# Side-chain substitutions in a minibinder against a MORN repeat protein

The target is a MORN repeat-containing protein from Marseilleviridae.

Target sequence: MIEARETCPFFQLFSKTNISQFQWTFYCIMEATKTTQLHKEGEKTFEHPRTFSIGPNKGKTYTEKITKSIKLSYHVVEGTDIRHGLYESRKETKTETKVSSLSGELTDKTHVYRRDIRKMYIHGRKHGEFVQLNLCLNQRSKEMVVVSLLTSNYRDGFEHGIRRLFSPSGKVLREWKFENGKLIQ

Starting binder sequence: DDDDKIQDALNRLYYILTKLMDYFEEKDPEIYKILKSKIDPVIDKLEDYLGDDDDEEEFNKEFSD

All structures and binding effects described here are computed, not measured.

## The three helices and the acidic loop

The starting binder serves as the template for E25D+E56D, which is predicted to be neutral. In helix 1, the shorter D25 loses contact with target K171, while binder M21 and D22 pick up that lysine. In helix 3, D56 keeps the salt bridges to target K40 and R83 and the hydrogen bond to Y74, so either acid seems to fit.

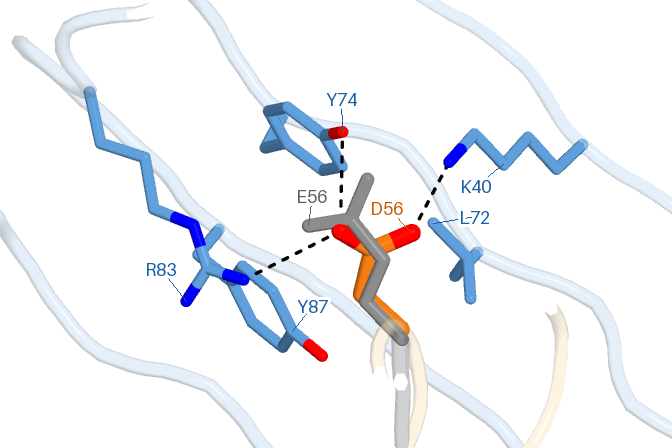
E56D beside target K40, Y74 and R83, with the old side chain gray, the new one orange and target residues blue. Dashes in these pictures mark polar contacts in a single prediction; the description keeps to bonds found in a majority of the models.

D2P+Y32N leaves predicted affinity about the same. Binder position 2 has no stable contact as either residue, and Y32 in helix 2 only grazes target L173, so removing its ring probably costs little.

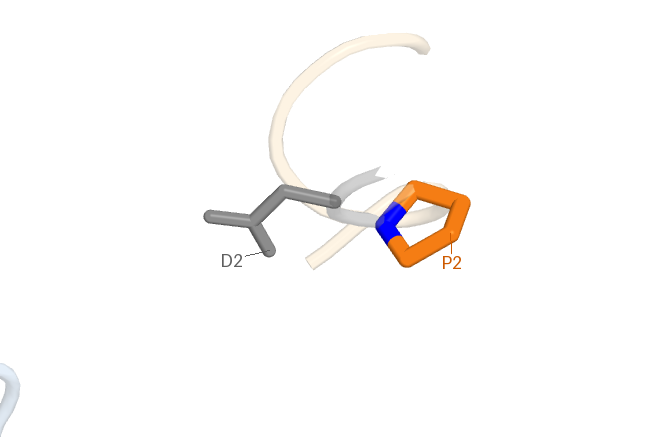
D2P, with the old binder overlaid on the new pose and no target residue close enough to draw.

D53R+D54Y is predicted to impair binding severely. In the template's loop, D53 forms salt bridges with target K119 and K126, and D54 with target R83 and K119. The mutant cannot be placed reliably on the target. Reversing one charge and removing another beside this basic patch is a likely cause, though the two effects cannot be separated.

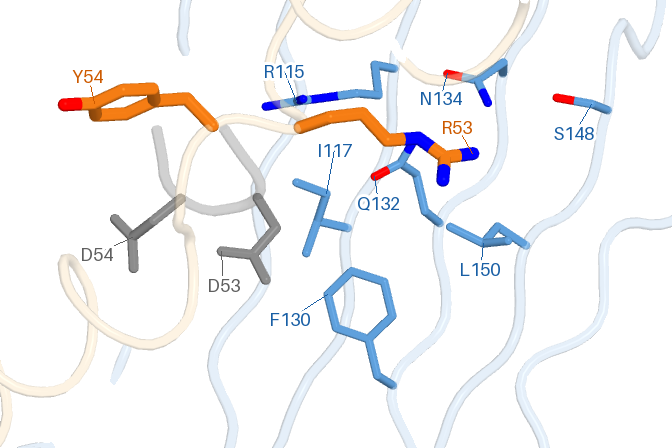
D53R+D54Y overlaid on the template's pose, near target R115, F130 and Q132.

For D4S, early in helix 1, the predicted effect is negligible. Serine gives up the salt bridge to target K68 and only brushes that residue, suggesting that this charge pair is dispensable.

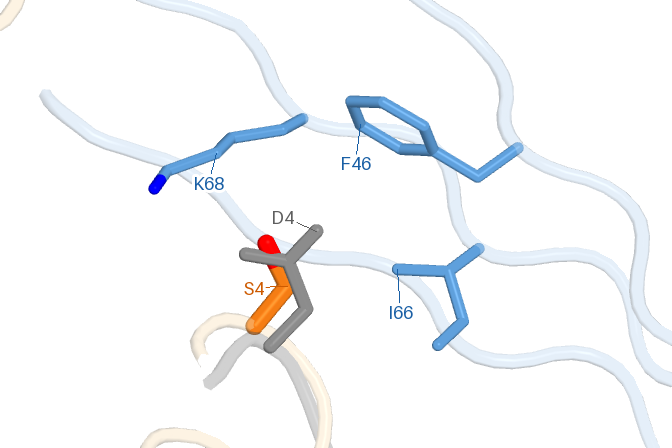
D4S with target F46, I66 and K68.

D4S+D8S is predicted to be neutral. Here binder S4 rests against target I66 and hydrogen-bonds to K68, replacing an ionic contact with a polar one. Binder position 8 makes only marginal contact with target T95, whether aspartate or serine.

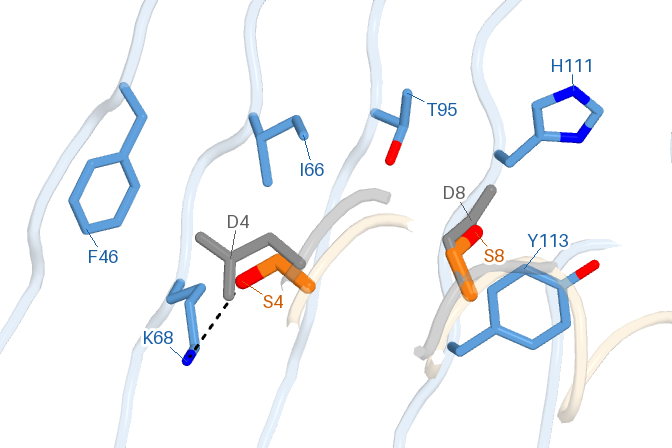
D4S+D8S with target I66, K68, T95 and H111.

With I43E+E56D, predicted affinity holds steady. In helix 2, E43 retains isoleucine's contact with target L165 and adds a salt bridge to R174, while binder D56 again preserves its salt bridges. Binder T18 and M21 lose contacts with target V147 and L173, respectively, which may offset the gain.

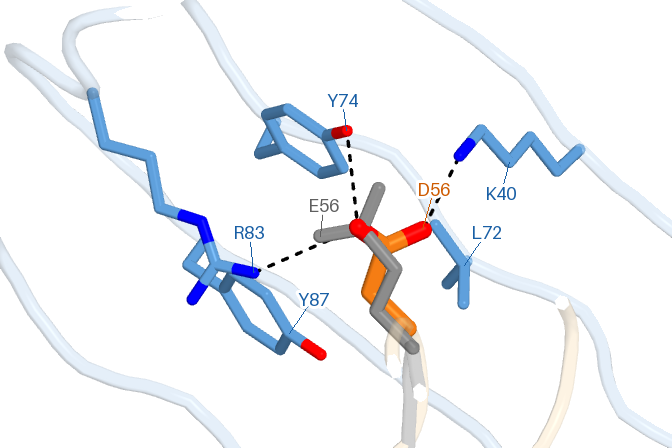
E56D among target K40, Y74, R83 and Y87.

D2S+K36R makes no appreciable difference to predicted binding. Binder position 2 remains disengaged. In helix 2, R36 behaves like the lysine, hydrogen-bonding to the backbone of target L173 while holding a positive charge near target R174.

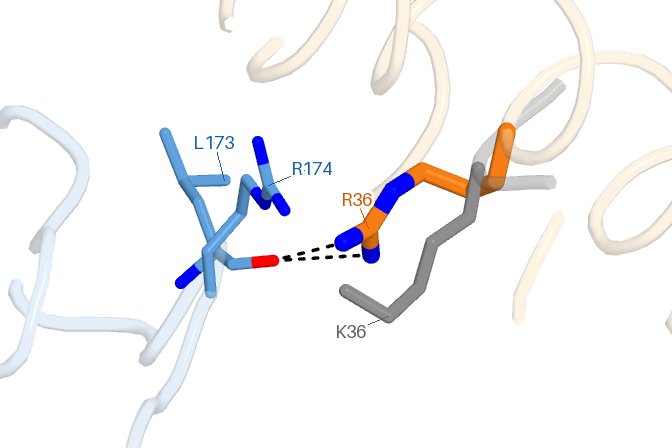
K36R beside target L173 and R174.

## Helix 3 and the flanks of the interface

The predicted effect of D54Y+F63T is strongly negative. It removes the loop acid that pairs with target R83 and K119, along with the helix 3 ring that lies across target G42, E43, K44 and I70. No dependable binding mode emerges. Both mutants containing D54Y fare badly, which casts suspicion on it, but neither tests it alone.

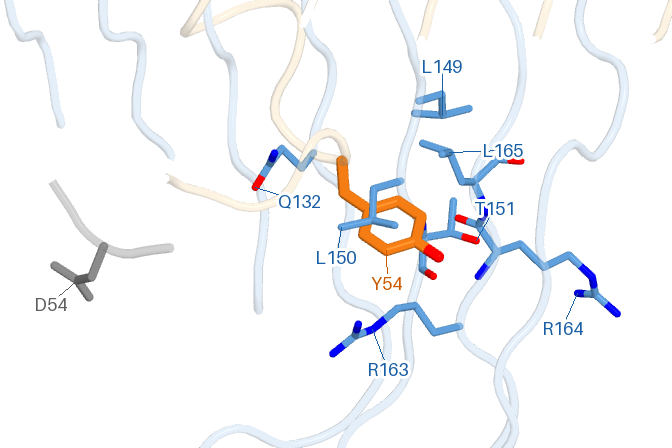
D54Y overlaid on the template's pose, near target Q132, L150 and L165.

E47Y+E56L is predicted to be neutral. In helix 2, Y47 turns glancing contacts into packing against target L150 and L165 and adds a hydrogen bond to S148. Binder L56 loses both salt bridges and the hydrogen bond to target Y74, but nestles among target K40, L72, Y74 and R83. Nonpolar contact at either position may compensate for the lost polar bonds.

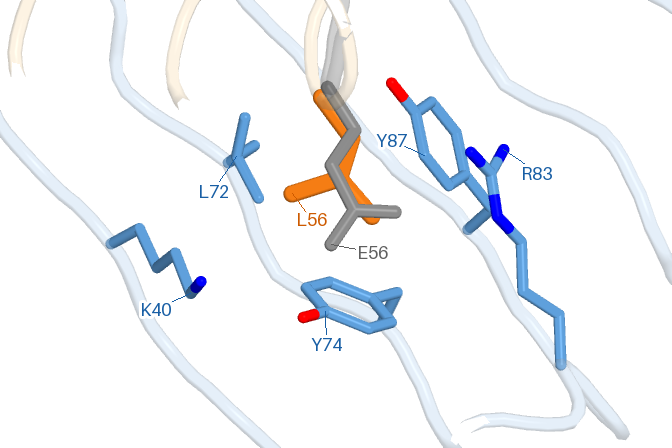
E56L among target K40, L72, Y74 and R83.

Predicted affinity is essentially unchanged by D2G+Y32T. Neither new residue holds a contact with the target, and the faint touch of binder Y32 on target L173 again appears expendable.

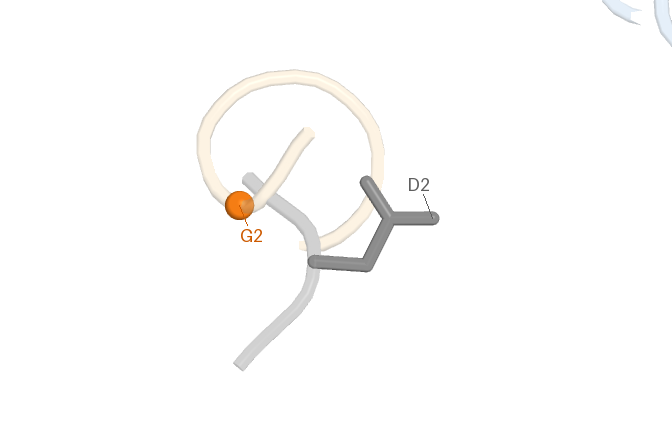
D2G, with the old binder overlaid on the new pose and no target residue within drawing range.

F59V is predicted to be highly deleterious. In helix 3, F59 covers target strand residues K40, E41, I70 and L72, and with valine the binder's placement becomes uncertain. The small, branched side chain probably cannot span this surface, and it is also less favorable in a helix.

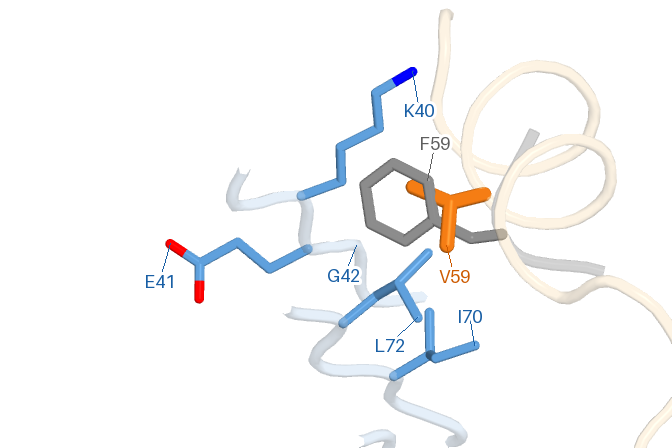
F59V with target K40, E41, I70 and L72.

K36E has a neutral predicted effect. It removes the positive charge near target R174 but also loses the hydrogen bond to the backbone of target L173. These changes may cancel, or the position may simply matter little. The starting binder is still the template.

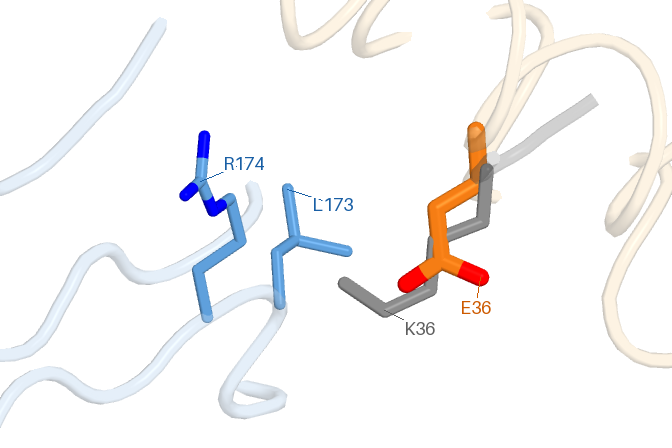
K36E beside target L173 and R174.

## Helices 1 and 2 against the target strands

D8V is predicted to improve binding, and this mutant becomes the template. Where aspartate only skims target T95, valine packs against target H111, plausibly because a nonpolar side chain suits the face of that ring. Serine, tried alongside D4S, brought no gain, so removing the charge seems insufficient. Distant changes may also matter: binder E47 gains bonds to target R115 and Q132, while binder D52 and D55 lose theirs to R115.

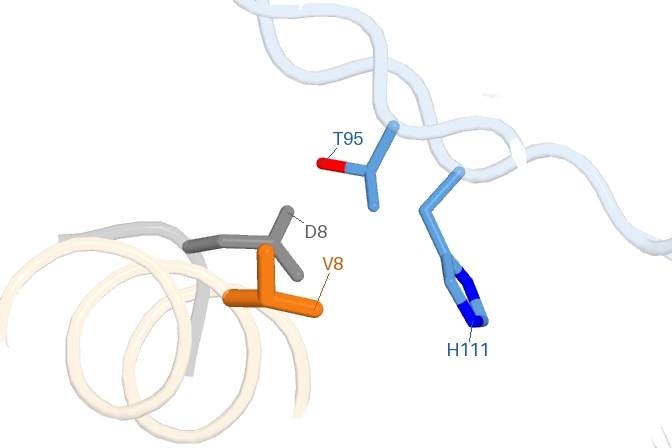
D8V with target T95 and H111.

On this template, D4L sharply decreases predicted affinity. Binder D4 touches target I66 and forms a salt bridge with K68, whereas the leucine mutant has no well-defined position on the target. Since serine was tolerated in the starting binder, charge loss alone is an unlikely explanation. The site may need a small or polar residue.

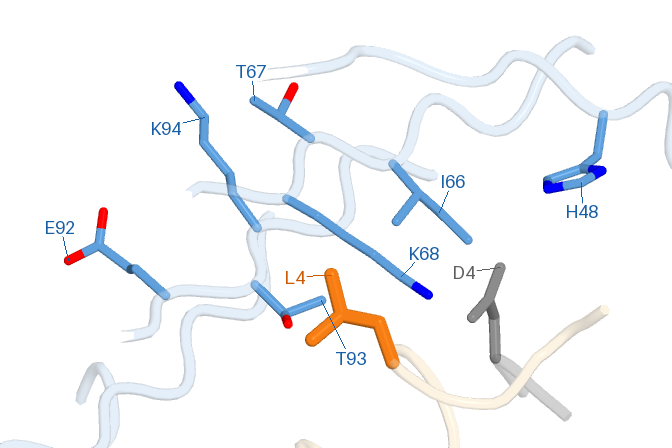
D4L overlaid on the template's pose, near target I66, K68 and T93.

D40N+D65N is predicted to be beneficial, and both substitutions join D8V in the template. In helix 2, N40 keeps its backbone hydrogen bond to target R174 and trades the salt bridge for another hydrogen bond. The binder's terminal residue 65 has no lasting contact before or after.

The pose also shifts: binder Q7, N11 and R12 gain contacts with target Y113, V147 and H111, respectively, while binder V8 leaves H111. The benefit may come from this reseating of helix 1, and neither substitution can be credited alone.

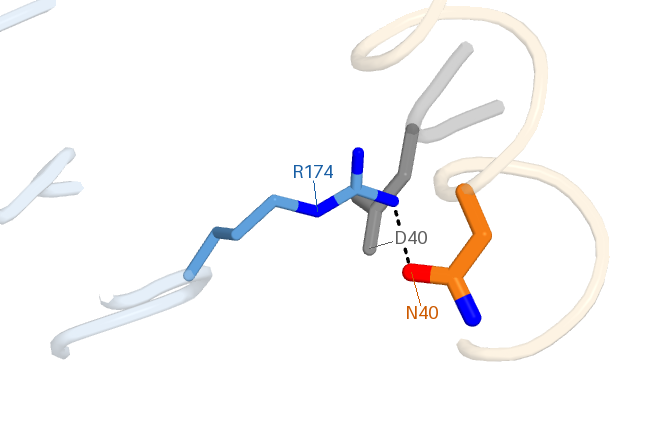
D40N beside target R174.

N40Y+G51H is far inferior by the score. Binder Y40 leans on target R174 and bonds to the backbone of L173, but loses asparagine's hydrogen bonds to R174. In the loop, H51 loses glycine's backbone hydrogen bond to target Q132. Binder Q7 and Y14 lose contacts too. Either the bulk of tyrosine or the loss of glycine's flexibility could disturb the fit.

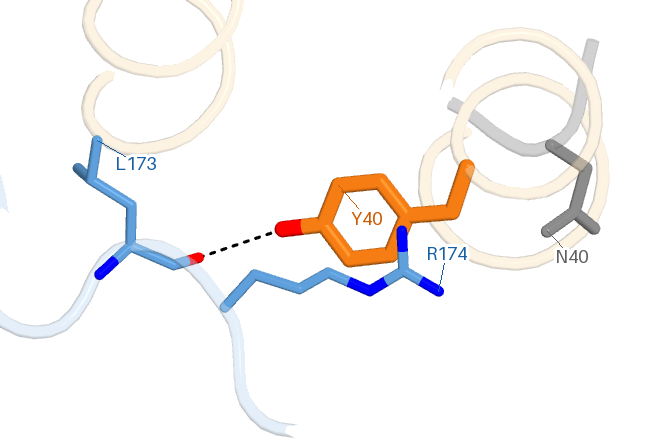
N40Y with target L173 and R174, the old binder overlaid on the new pose.

N11Q is predicted to impair binding greatly. In helix 1, N11 sits against target Y113 and V147, and with glutamine no convincing complex is modelled. The amide is conserved and only one methylene is added, which suggests a site with little spare room.

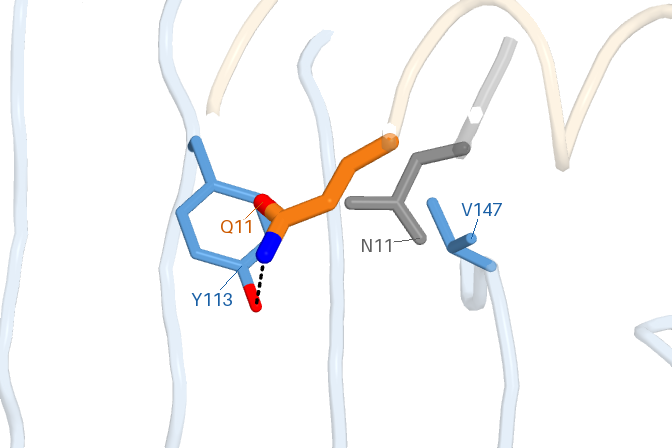
N11Q with target Y113 and V147.

## The interface as a whole

The best design is D8V+D40N+D65N, which is far superior to the starting binder by the score and has a confidently predicted interface.

Final binder sequence: DDDDKIQVALNRLYYILTKLMDYFEEKDPEIYKILKSKINPVIDKLEDYLGDDDDEEEFNKEFSN

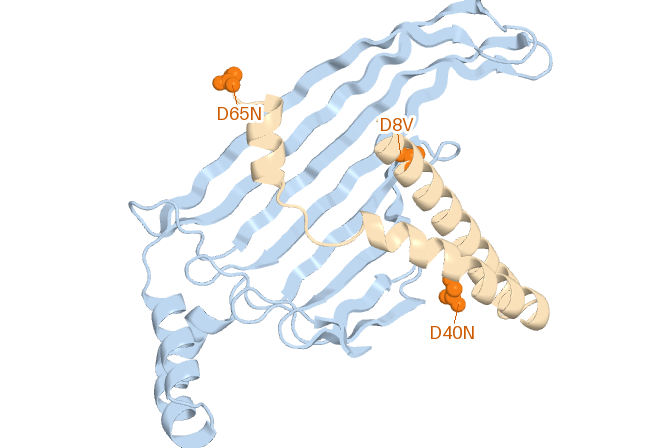
The final complex, with the target pale blue, the binder pale orange and side chains that differ from the start shown as orange spheres.

The predictions favor an acidic loop and helix 3 facing the target's basic residues. In the final model, binder D52 pairs with target K119 and K126, D53 with target R115, D54 with target R83, and D55 and E58 with target K91. Beside these charges, they favor a large aromatic residue at binder position 59, against target I70 and L72, and possibly another at 63.

In helix 1, the preference is for a small polar residue at 4, valine at 8 and asparagine at 11. Binder Y14 and Y15 pack around target V147, though neither was varied. In helix 2, the favored design has asparagine at 40, hydrogen-bonded to target R174 and accompanied by N65 at the binder's terminus. Binder positions 2, 25, 32, 36, 43, 47 and 56 accept the substitutions tried without predicted gain.

The predictions argue against shrinking F59, lengthening N11 or placing leucine at position 4. On the less direct evidence of paired substitutions, they also discourage replacing the loop acids at 53 and 54, removing the ring at 63, and adding bulk at 40 and 51.